Interviewer: A tryptophan on a loop, beside a sheet rich in acidic residues, marks this site on a DUF4178 domain-containing protein from Bacteroidota.

The target sequence is: MSTNVHEIKPGRGLGQIKFGMSTAQVKDIIGEPDEVETYAYESEEGELSETWHYDNLELSLSFDEEENWRLVSIALSSPEATIKGQRLIGLNRNDLIKRLETLELGPLNFEDWSSAESPDHKLISADEVEVNFWLDEEELSEIQFGPLFDDEDNIQWPE

The starting minibinder, with 75 residues and two helices, is: MLKELRKLASILYYLIKRHERRSRVLKWLAKIYKDDKEINKELQEAIENVGEILVDLRKAFGIVKYLIKEEKAKQ

Predicted structure:
């Protein structure tokens, strides 16, 4: 029950945590977060988002009011994170691409999201499995992933 | 069009969360350096900068979410 909160399961979750879980369900698995941030997105409806931070796990979990406060996003920067048993955080761009090719995640897309605040910030995305690989200074620093979507762009919650 | 909008929403969502984490770290540092007026002032300016970026990102995210709703309504 307690061991594998490091295995990323694209489209499904992280270890025993699954997209679509309530805040109570997540707490039952990994306990209380170290910090909770809640804010309203500026939109006509003023919808809320709540992000939980687990410092020792280098993990952030996001729950949206629009989705009935269910888990919709996981961001993980721990070097212990794995996809199909393969560590990825910390790899340079070339080694990362080689390793990603062995993972059969579908086509990869490459984008440059550099800005004044993040001068070397690039994205490699595996859109078919809803996984984003964020690179800082040519090194993978964070993996962001969420649930899959059907052909009508509705979330496909894992079972 | 719907797929492109959804990808843009996911990117904006990530950027918002990244800057929120930066804000949290900066606020933590500002508490540590509360008695160093020079360093604390620089940290407070950085916190304000991140806040301004978040306002813009949240506005963009809201617009993209609205466009997604409009596009789905055509289906």
């Amino acid at each position: 029950m307690s061991t594998n909160v490091h295995e990323i399961k694209p489209g499904r979750g992280l270890g025993q945590i699954k997209f679509g879980m309530s805040t109570a369900q997540v707490k039952d698995i990994i306990g209380e977060p170290d910090e909770v941030e809640t804010y309203a997105y500026e939109s006509e409806e003023g919808e809320l988002s709540e992000t939980w931070h687990y410092d020792n796990l280098e993990l952030s979990l996001s729950f949206d009011e629009e989705e009935n406060w269910r888990l919709v996003s996981i961001a993980l920067s721990s070097p212990e994170a794995t996809i199909k048993g393969q560590r990825l955080i910390g790899l340079n761009r070339n080694d990362l691409i080689k390793r990603l090719e062995t993972l059969e995640l579908g086509p990869l897309n490459f984008e440059d999201w550099s800005s004044a605040e993040s001068p070397d910030h690039k994205l490699i995305s595996a859109d078919e499995v809803e996984v984003n690989f964020w690179l800082d200074e040519e090194e993978l620093s964070e993996i962001q992933f969420g649930p899959l979507f059907d052909d009508e762009d509705n979330i496909q919650w894992p079972e | 069009m719907l797929k492109e909008l959804r990808k843009l929403a996911s990117i904006l969502y990530y950027l918002i969360k990244r800057h929120e984490r930066r804000s949290r770290v900066l606020k933590w540092l500002a508490k540590i350096y509360k008695d160093d007026k020079e360093i604390n002032k620089e940290l407070q300016e950085a916190i304000e900068n991140v806040g301004e970026i978040l306002v813009d990102l949240r506005k963009a995210f809201g617009i993209v979410k609205y466009l997604i709703k409009e596009e789905k309504a055509k289906q």

How do they fit together?

Designer: The binder's first helix lies across the target's strands and touches that tryptophan, Trp113, while its second helix mostly meets loops. These structures and binding effects may be plausible, but all are computed rather than measured.

Interviewer: Does a variant with L2F and K72I bind less well than the start?

Designer: No, it is predicted to bind about as well. The binder's Phe2 rests against target Asp153 as leucine does, and Ile72 gives up only a glancing contact with target Asp153 and Asn154. The start remains the running best.

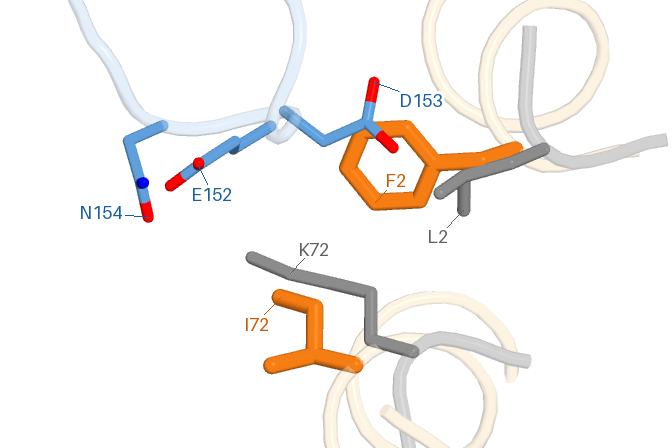
L2F and K72I near target Asp153 and Asn154, with old side chains gray, new ones orange and target residues blue. These views use one predicted model apiece and draw its polar contacts as dashes; only those that persist from model to model count as bonds in the text.

Interviewer: Would I53N be a step backward?

Designer: More like standing still, in the predictions. Binder position 53 trades packing against target Glu117 for a hydrogen bond to it, apparently an even exchange. The mutation is not kept.

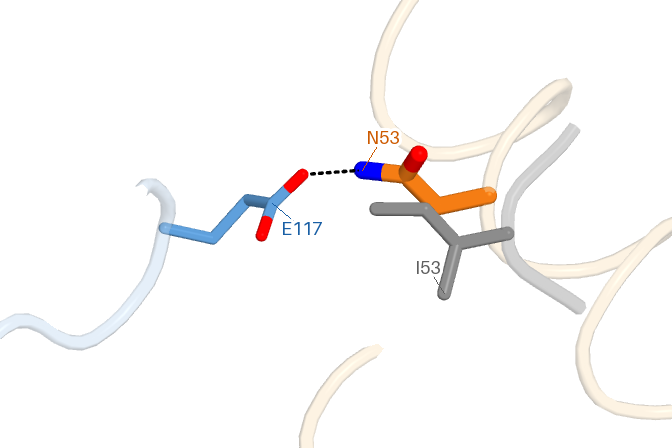
I53N beside target Glu117.

Interviewer: Does Y14H impair binding?

Designer: No, predicted binding is left intact, but the pose changes. The binder's Tyr14 lies against target Trp134, Glu142 and Gln144 and hydrogen-bonds to Glu142. His14 instead meets target Tyr41 and hydrogen-bonds to Asp64, so this trial doesn't show that histidine can do the tyrosine's job. Tyr14 stays.

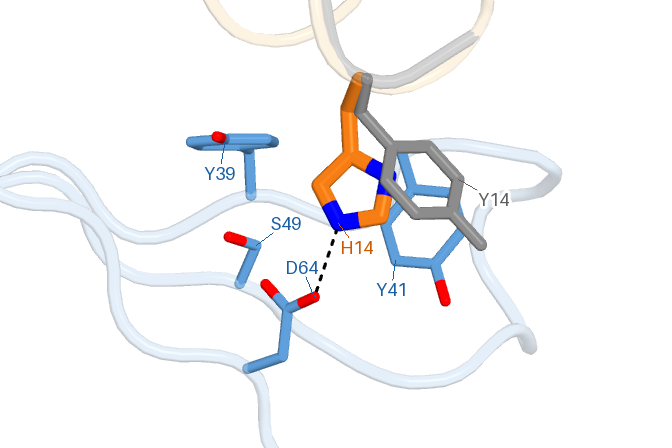
Y14H near target Tyr41 and Asp64, with the old binder laid onto the new pose.

Interviewer: Does Y66E leave affinity unchanged?

Designer: No, predicted affinity increases, making this the running best. The binder's Tyr66 only grazes target Glu44, while Glu66 sits near the like-charged target Glu42. The salt bridge from binder Lys69 to target Glu47 also disappears. These contacts don't explain the gain.

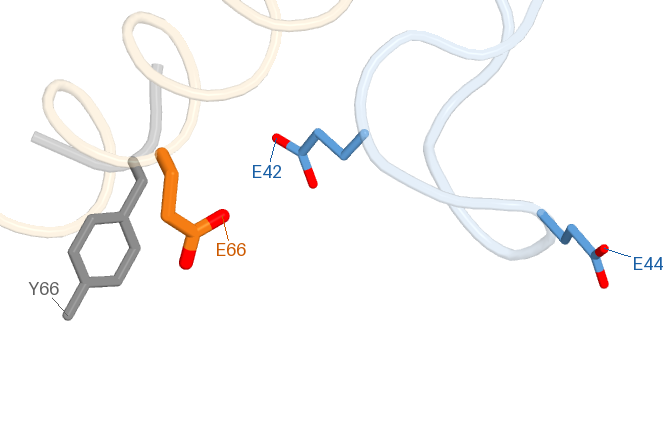
Y66E with target Glu42 and Glu44.

Interviewer: At that same position, does E66K weaken binding?

Designer: No, modelled binding looks unaffected. The binder's Lys66 removes the like-charge pairing with target Glu42 but finds no lasting partner. Since either charge serves, the earlier gain may come from losing the tyrosine. Glu66 is retained.

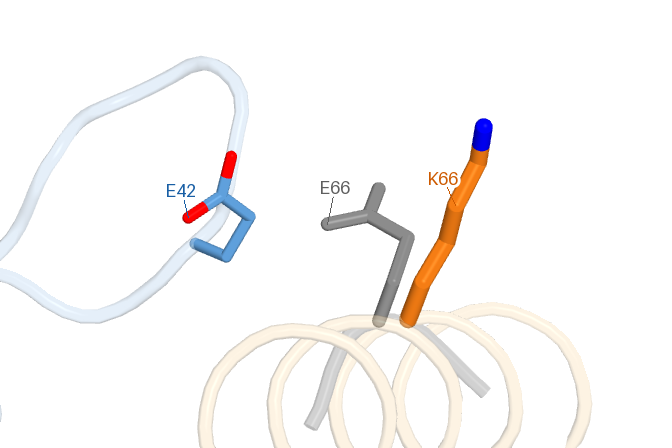
E66K beside target Glu42.

Interviewer: Should I expect R6Y with I11F to boost binding?

Designer: No, expect a steep decline, so neither is kept. In the running best, Arg6 lies against target Phe149 and forms a salt bridge with Asp153, while binder Ile11 nestles among target Trp113, Leu123 and Trp134. The variant cannot be placed reliably on the target. Lost charge or crowding by a rigid ring could be responsible, but this trial can't separate them.

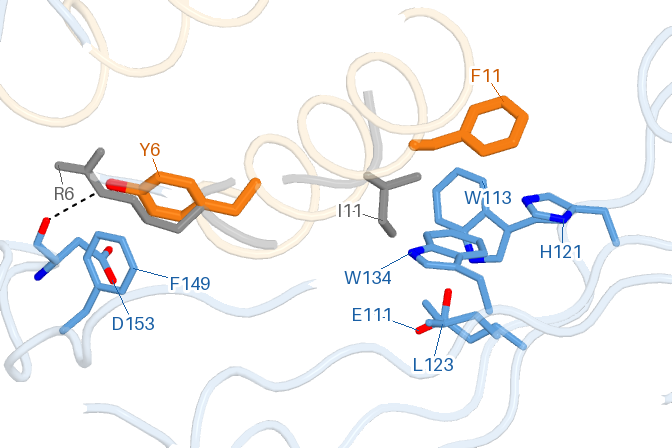
R6Y and I11F with target Trp113, Leu123, Trp134, Phe149 and Asp153.

Interviewer: Does the N49H variant bind less well than the running best?

Designer: No, about as well, by prediction. The binder's Asn49 hydrogen-bonds to target Glu117, whereas histidine just brushes it, suggesting that this bond contributes little. Asn49 stays.

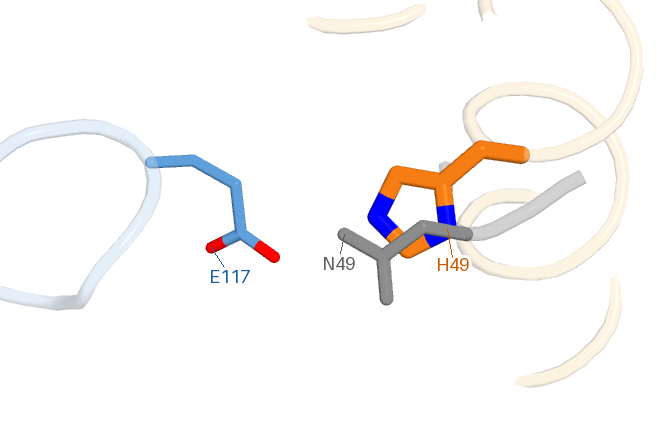
N49H beside target Glu117.

Interviewer: Would Y14K be a step backward?

Designer: Yes, predicted binding worsens greatly, and the mutation is dropped. No dependable pose emerges once the binder's ring against target Trp134, Glu142 and Gln144 is gone. A flexible, charged lysine probably cannot replace that flat surface. Given that histidine shifts the pose, this arrangement seems to rely on tyrosine.

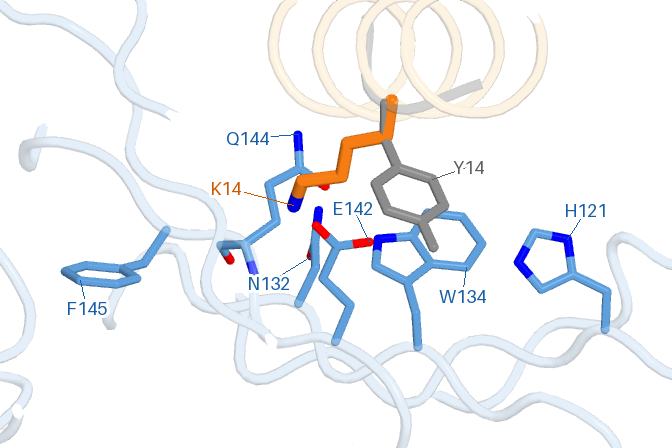
Y14K laid onto the earlier design's pose, near target Trp134, Glu142 and Gln144.

Interviewer: Does K17V impair binding?

Designer: No, it greatly improves predicted binding and gives a new running best. The binder's Lys17 touches target Tyr39 and hydrogen-bonds to Thr51, whereas Val17 sits against target Ser60. A compact, nonpolar side chain may fit the sheet better and avoid the cost of partly burying a charge.

Neighbours adjust too. Binder His19 and Glu20 gain hydrogen bonds to target Glu117 and His53, respectively, and binder Tyr13 reaches target Val72. Some contacts go, including the hydrogen bond from binder Tyr14 to target Glu142, which hints that the ring matters more than that bond.

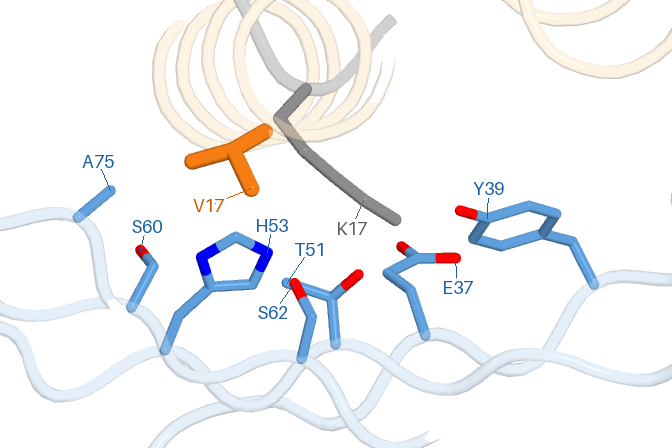
K17V among target Tyr39, Thr51 and Ser60.

Interviewer: Do R22F and I53T together leave affinity intact?

Designer: Yes, computed affinity holds. The binder loses Arg22's salt bridge to target Glu117, and Phe22 makes no stable contact, while Thr53 turns a faint touch on that glutamate into a hydrogen bond. The effects may be small or may cancel. Neither mutation is carried forward.

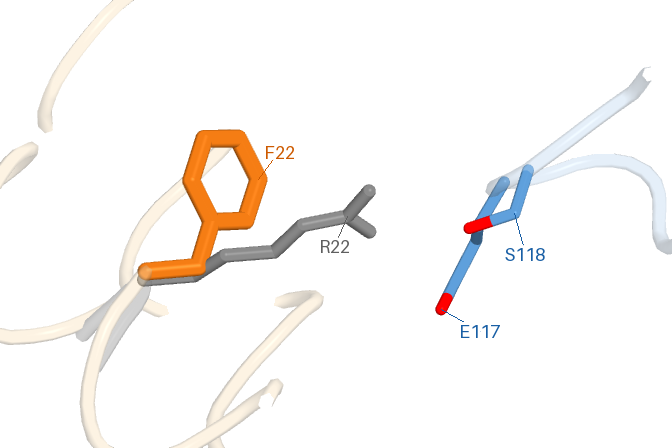
R22F near target Glu117 and Ser118.

Interviewer: Does L8K with Y13R weaken binding?

Designer: No, the pair is predicted to strengthen it, and both join the running best. The binder's Tyr13 lies over target Ser62, Val72 and Ser73 and hydrogen-bonds to Asp64. Arg13 keeps the Ser62 contact, hydrogen-bonds to target Ser49 and forms a salt bridge with Asp64. Binder Arg58 also gains a bridge to target Glu37, though binder Val17 leaves target Ser60.

Binder position 8 only skims target Trp113, with lysine also skimming Glu111. Added positive charge plausibly suits this acidic surface, but neither mutation can be credited alone.

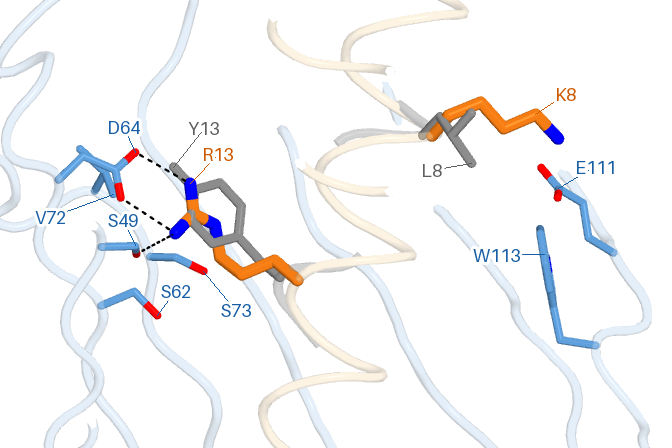
L8K and Y13R with target Ser49, Ser62, Asp64, Glu111 and Trp113.

Interviewer: Should I expect K72R to boost binding?

Designer: No, expect no real change. Either side chain on the binder hydrogen-bonds to target Asn154 and the backbone of Asp153, so arginine seems to add little. Lys72 stays.

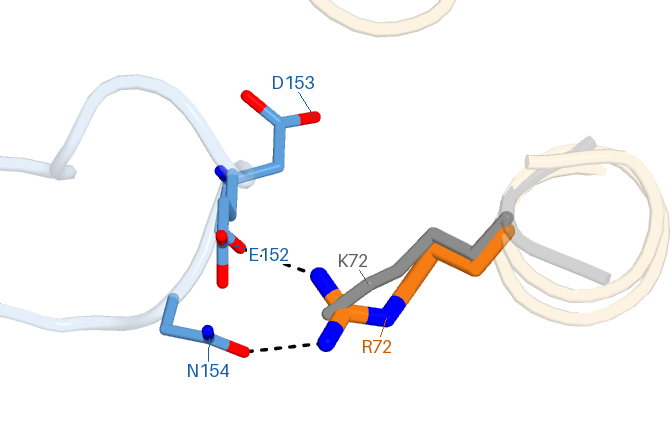
K72R beside target Asp153 and Asn154.

Interviewer: Does a variant with I11L and R13E bind less well than the running best?

Designer: Yes, far less well in the predictions, so it is set aside. The binder's Leu11 touches the same hydrophobic residues as isoleucine. Its Glu13, however, puts a negative charge beside target Asp64 in place of a salt bridge, and binder Arg58 loses its bridge to target Glu37. Repulsion is the likelier cause, although the mutations aren't tested separately.

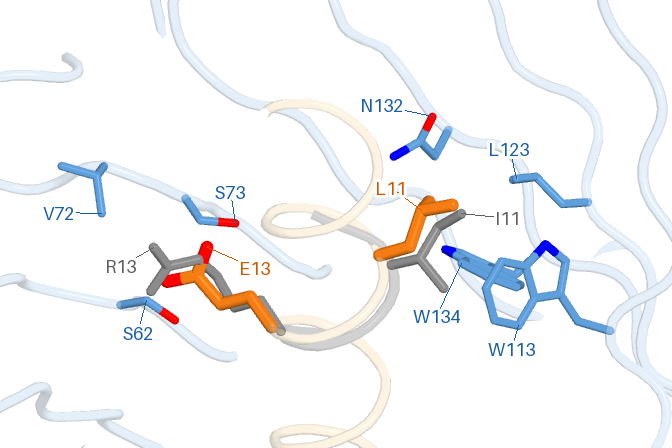
I11L and R13E with target Ser62, Trp113, Leu123 and Trp134.

Interviewer: Would R6K be a step backward?

Designer: No, predicted binding stands still. Like arginine, the binder's Lys6 lies against target Phe149 and pairs with Asp153, and it adds a hydrogen bond to that aspartate's backbone. Either long, positive side chain seems adequate. Arg6 remains.

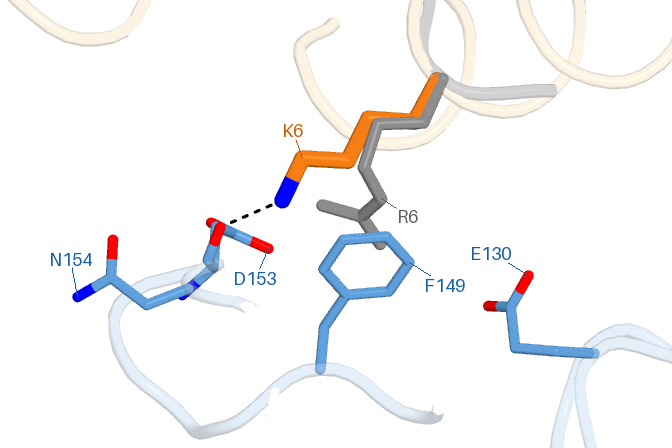
R6K near target Phe149 and Asp153.

Interviewer: Does K7R impair binding?

Designer: No, binding is predicted to hold. The binder's Arg7 preserves the salt bridges to target Glu111 and Asp127 but lacks lysine's hydrogen bond to target Ser125, so charge may be what counts here. Lys7 is retained.

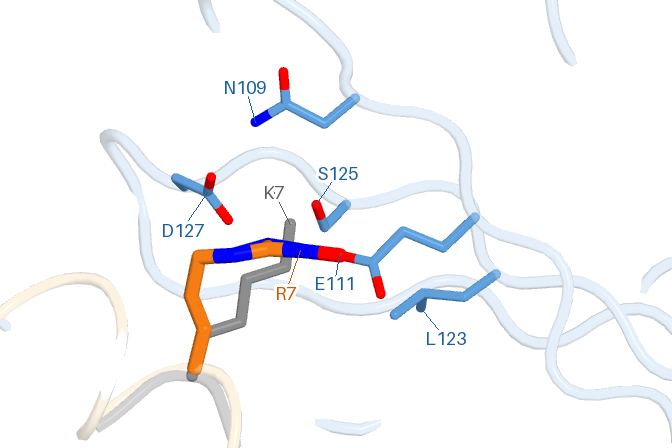
K7R with target Glu111, Ser125 and Asp127.

Interviewer: Do I11V and R24Q leave affinity intact?

Designer: Yes, modelled affinity is intact. The binder's smaller Val11 loses target Leu123 but still reaches Trp113 and Trp134. Binder Gln24 stays against target Glu35, giving up arginine's contact with His53 and its salt bridges to Glu35 and Asp55. Those bridges appear dispensable here. The running best is unchanged.

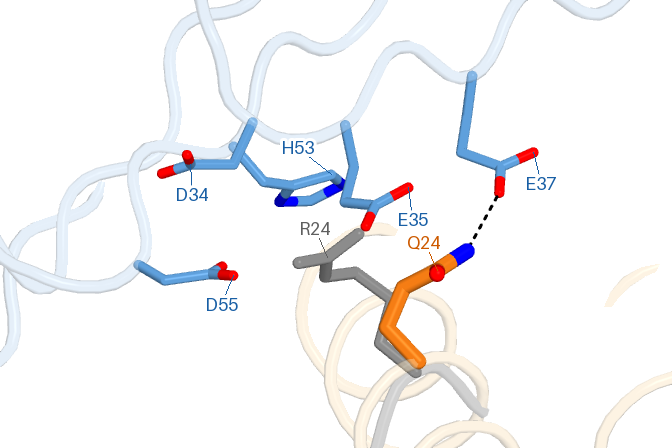
R24Q near target Glu35, His53 and Asp55.

Interviewer: Does I11V weaken binding when paired with E20M?

Designer: Yes, the pair weakens predicted binding and is not kept. The pose changes: binder position 11 leaves the tryptophans for target Tyr39 and Thr51, while position 20 leaves target Glu37 and His53 for Trp113 and Leu123. Since valine is tolerated in the previous trial, methionine may be competing for the hydrophobic patch, though its effect isn't isolated.

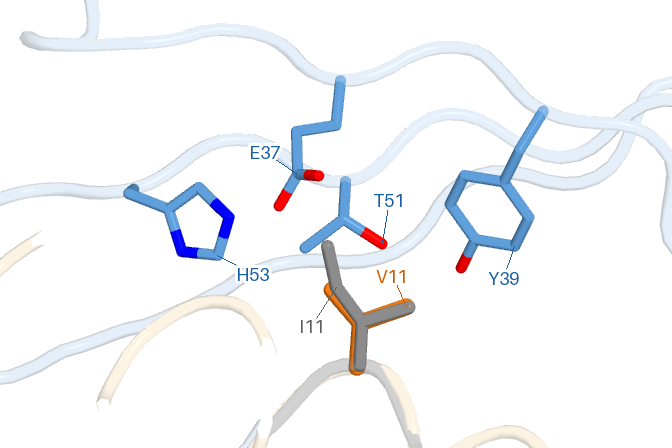
I11V near target Tyr39 and Thr51, with the old binder laid onto the new pose.

Interviewer: Should I expect G62H to boost binding?

Designer: No, expect much the same. The binder's Gly62 scarcely reaches the target, while His62 leans on target Tyr41. Binder Phe61 and Lys65 lose their contacts with that ring, so histidine may merely take their place. Gly62 stays.

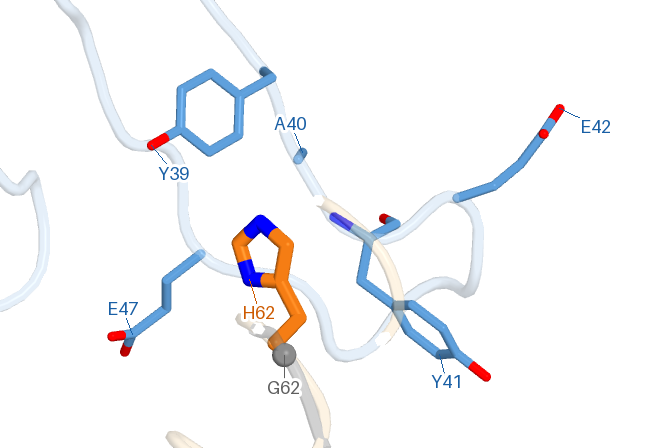
G62H beside target Tyr41 and Glu42.

Interviewer: Does a variant with I11T and R58M bind less well than the running best?

Designer: Yes, it is predicted to bind less well. The binder's Thr11 loses target Leu123 and brings a polar hydroxyl to Trp113 and Trp134. Binder Met58 still touches target Tyr39 but cannot form the salt bridge to Glu37. Valine's loss of Leu123 is tolerated alongside R24Q, so polarity, the missing bridge or both seem likelier causes than size.

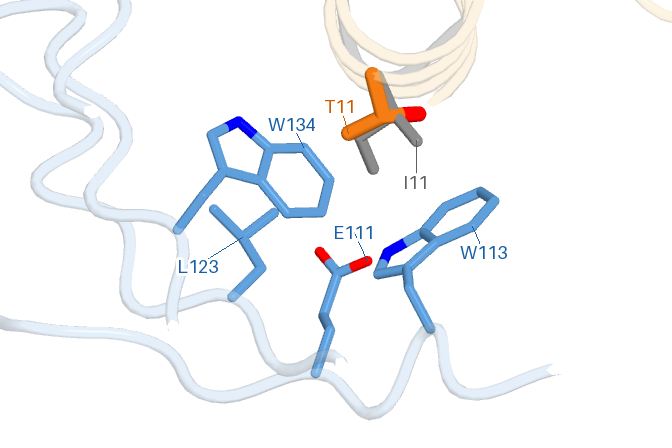
I11T among target Trp113, Leu123 and Trp134.

Interviewer: Which design comes out best overall?

Designer: The one carrying L8K, Y13R, K17V and Y66E. It has a confidently modelled interface and is predicted to bind far better than the start.

Its sequence is: MLKELRKKASILRYLIVRHERRSRVLKWLAKIYKDDKEINKELQEAIENVGEILVDLRKAFGIVKELIKEEKAKQ

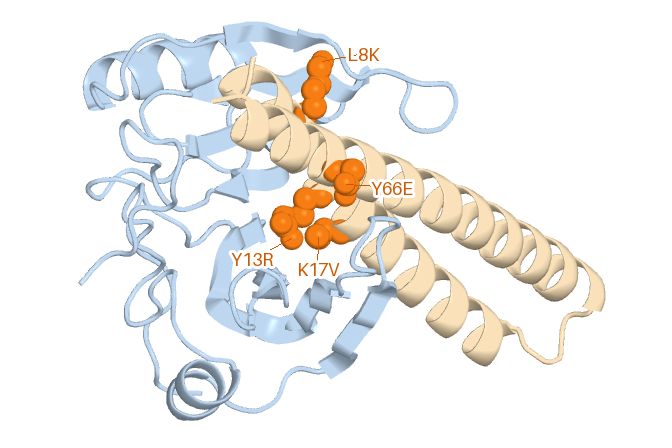
The final complex, with the target pale blue, the binder pale orange and side chains that differ from the start as orange spheres.

Interviewer: What does this target want from a binder?

Designer: The predictions favor a first helix with a hydrophobic centre flanked by positive charges. On the binder, that means an aliphatic side chain at 11 against target Trp113 and Trp134, tyrosine at 14 against Trp134, and a compact valine at 17. Lysine or arginine suits binder position 6, facing target Asp153, and position 7, facing target Glu111 and Asp127. Arginines at binder positions 13 and 58 complement target Asp64 and Glu37, while position 66 accepts either charge.

They disfavor lysine at binder positions 14 and 17, and tyrosine at 66. Less certainly, because the evidence comes from paired mutations, they warn against an acid at 13, an aromatic or polar residue at 11, methionine at 20, and losing the positive charge at 6 or 58.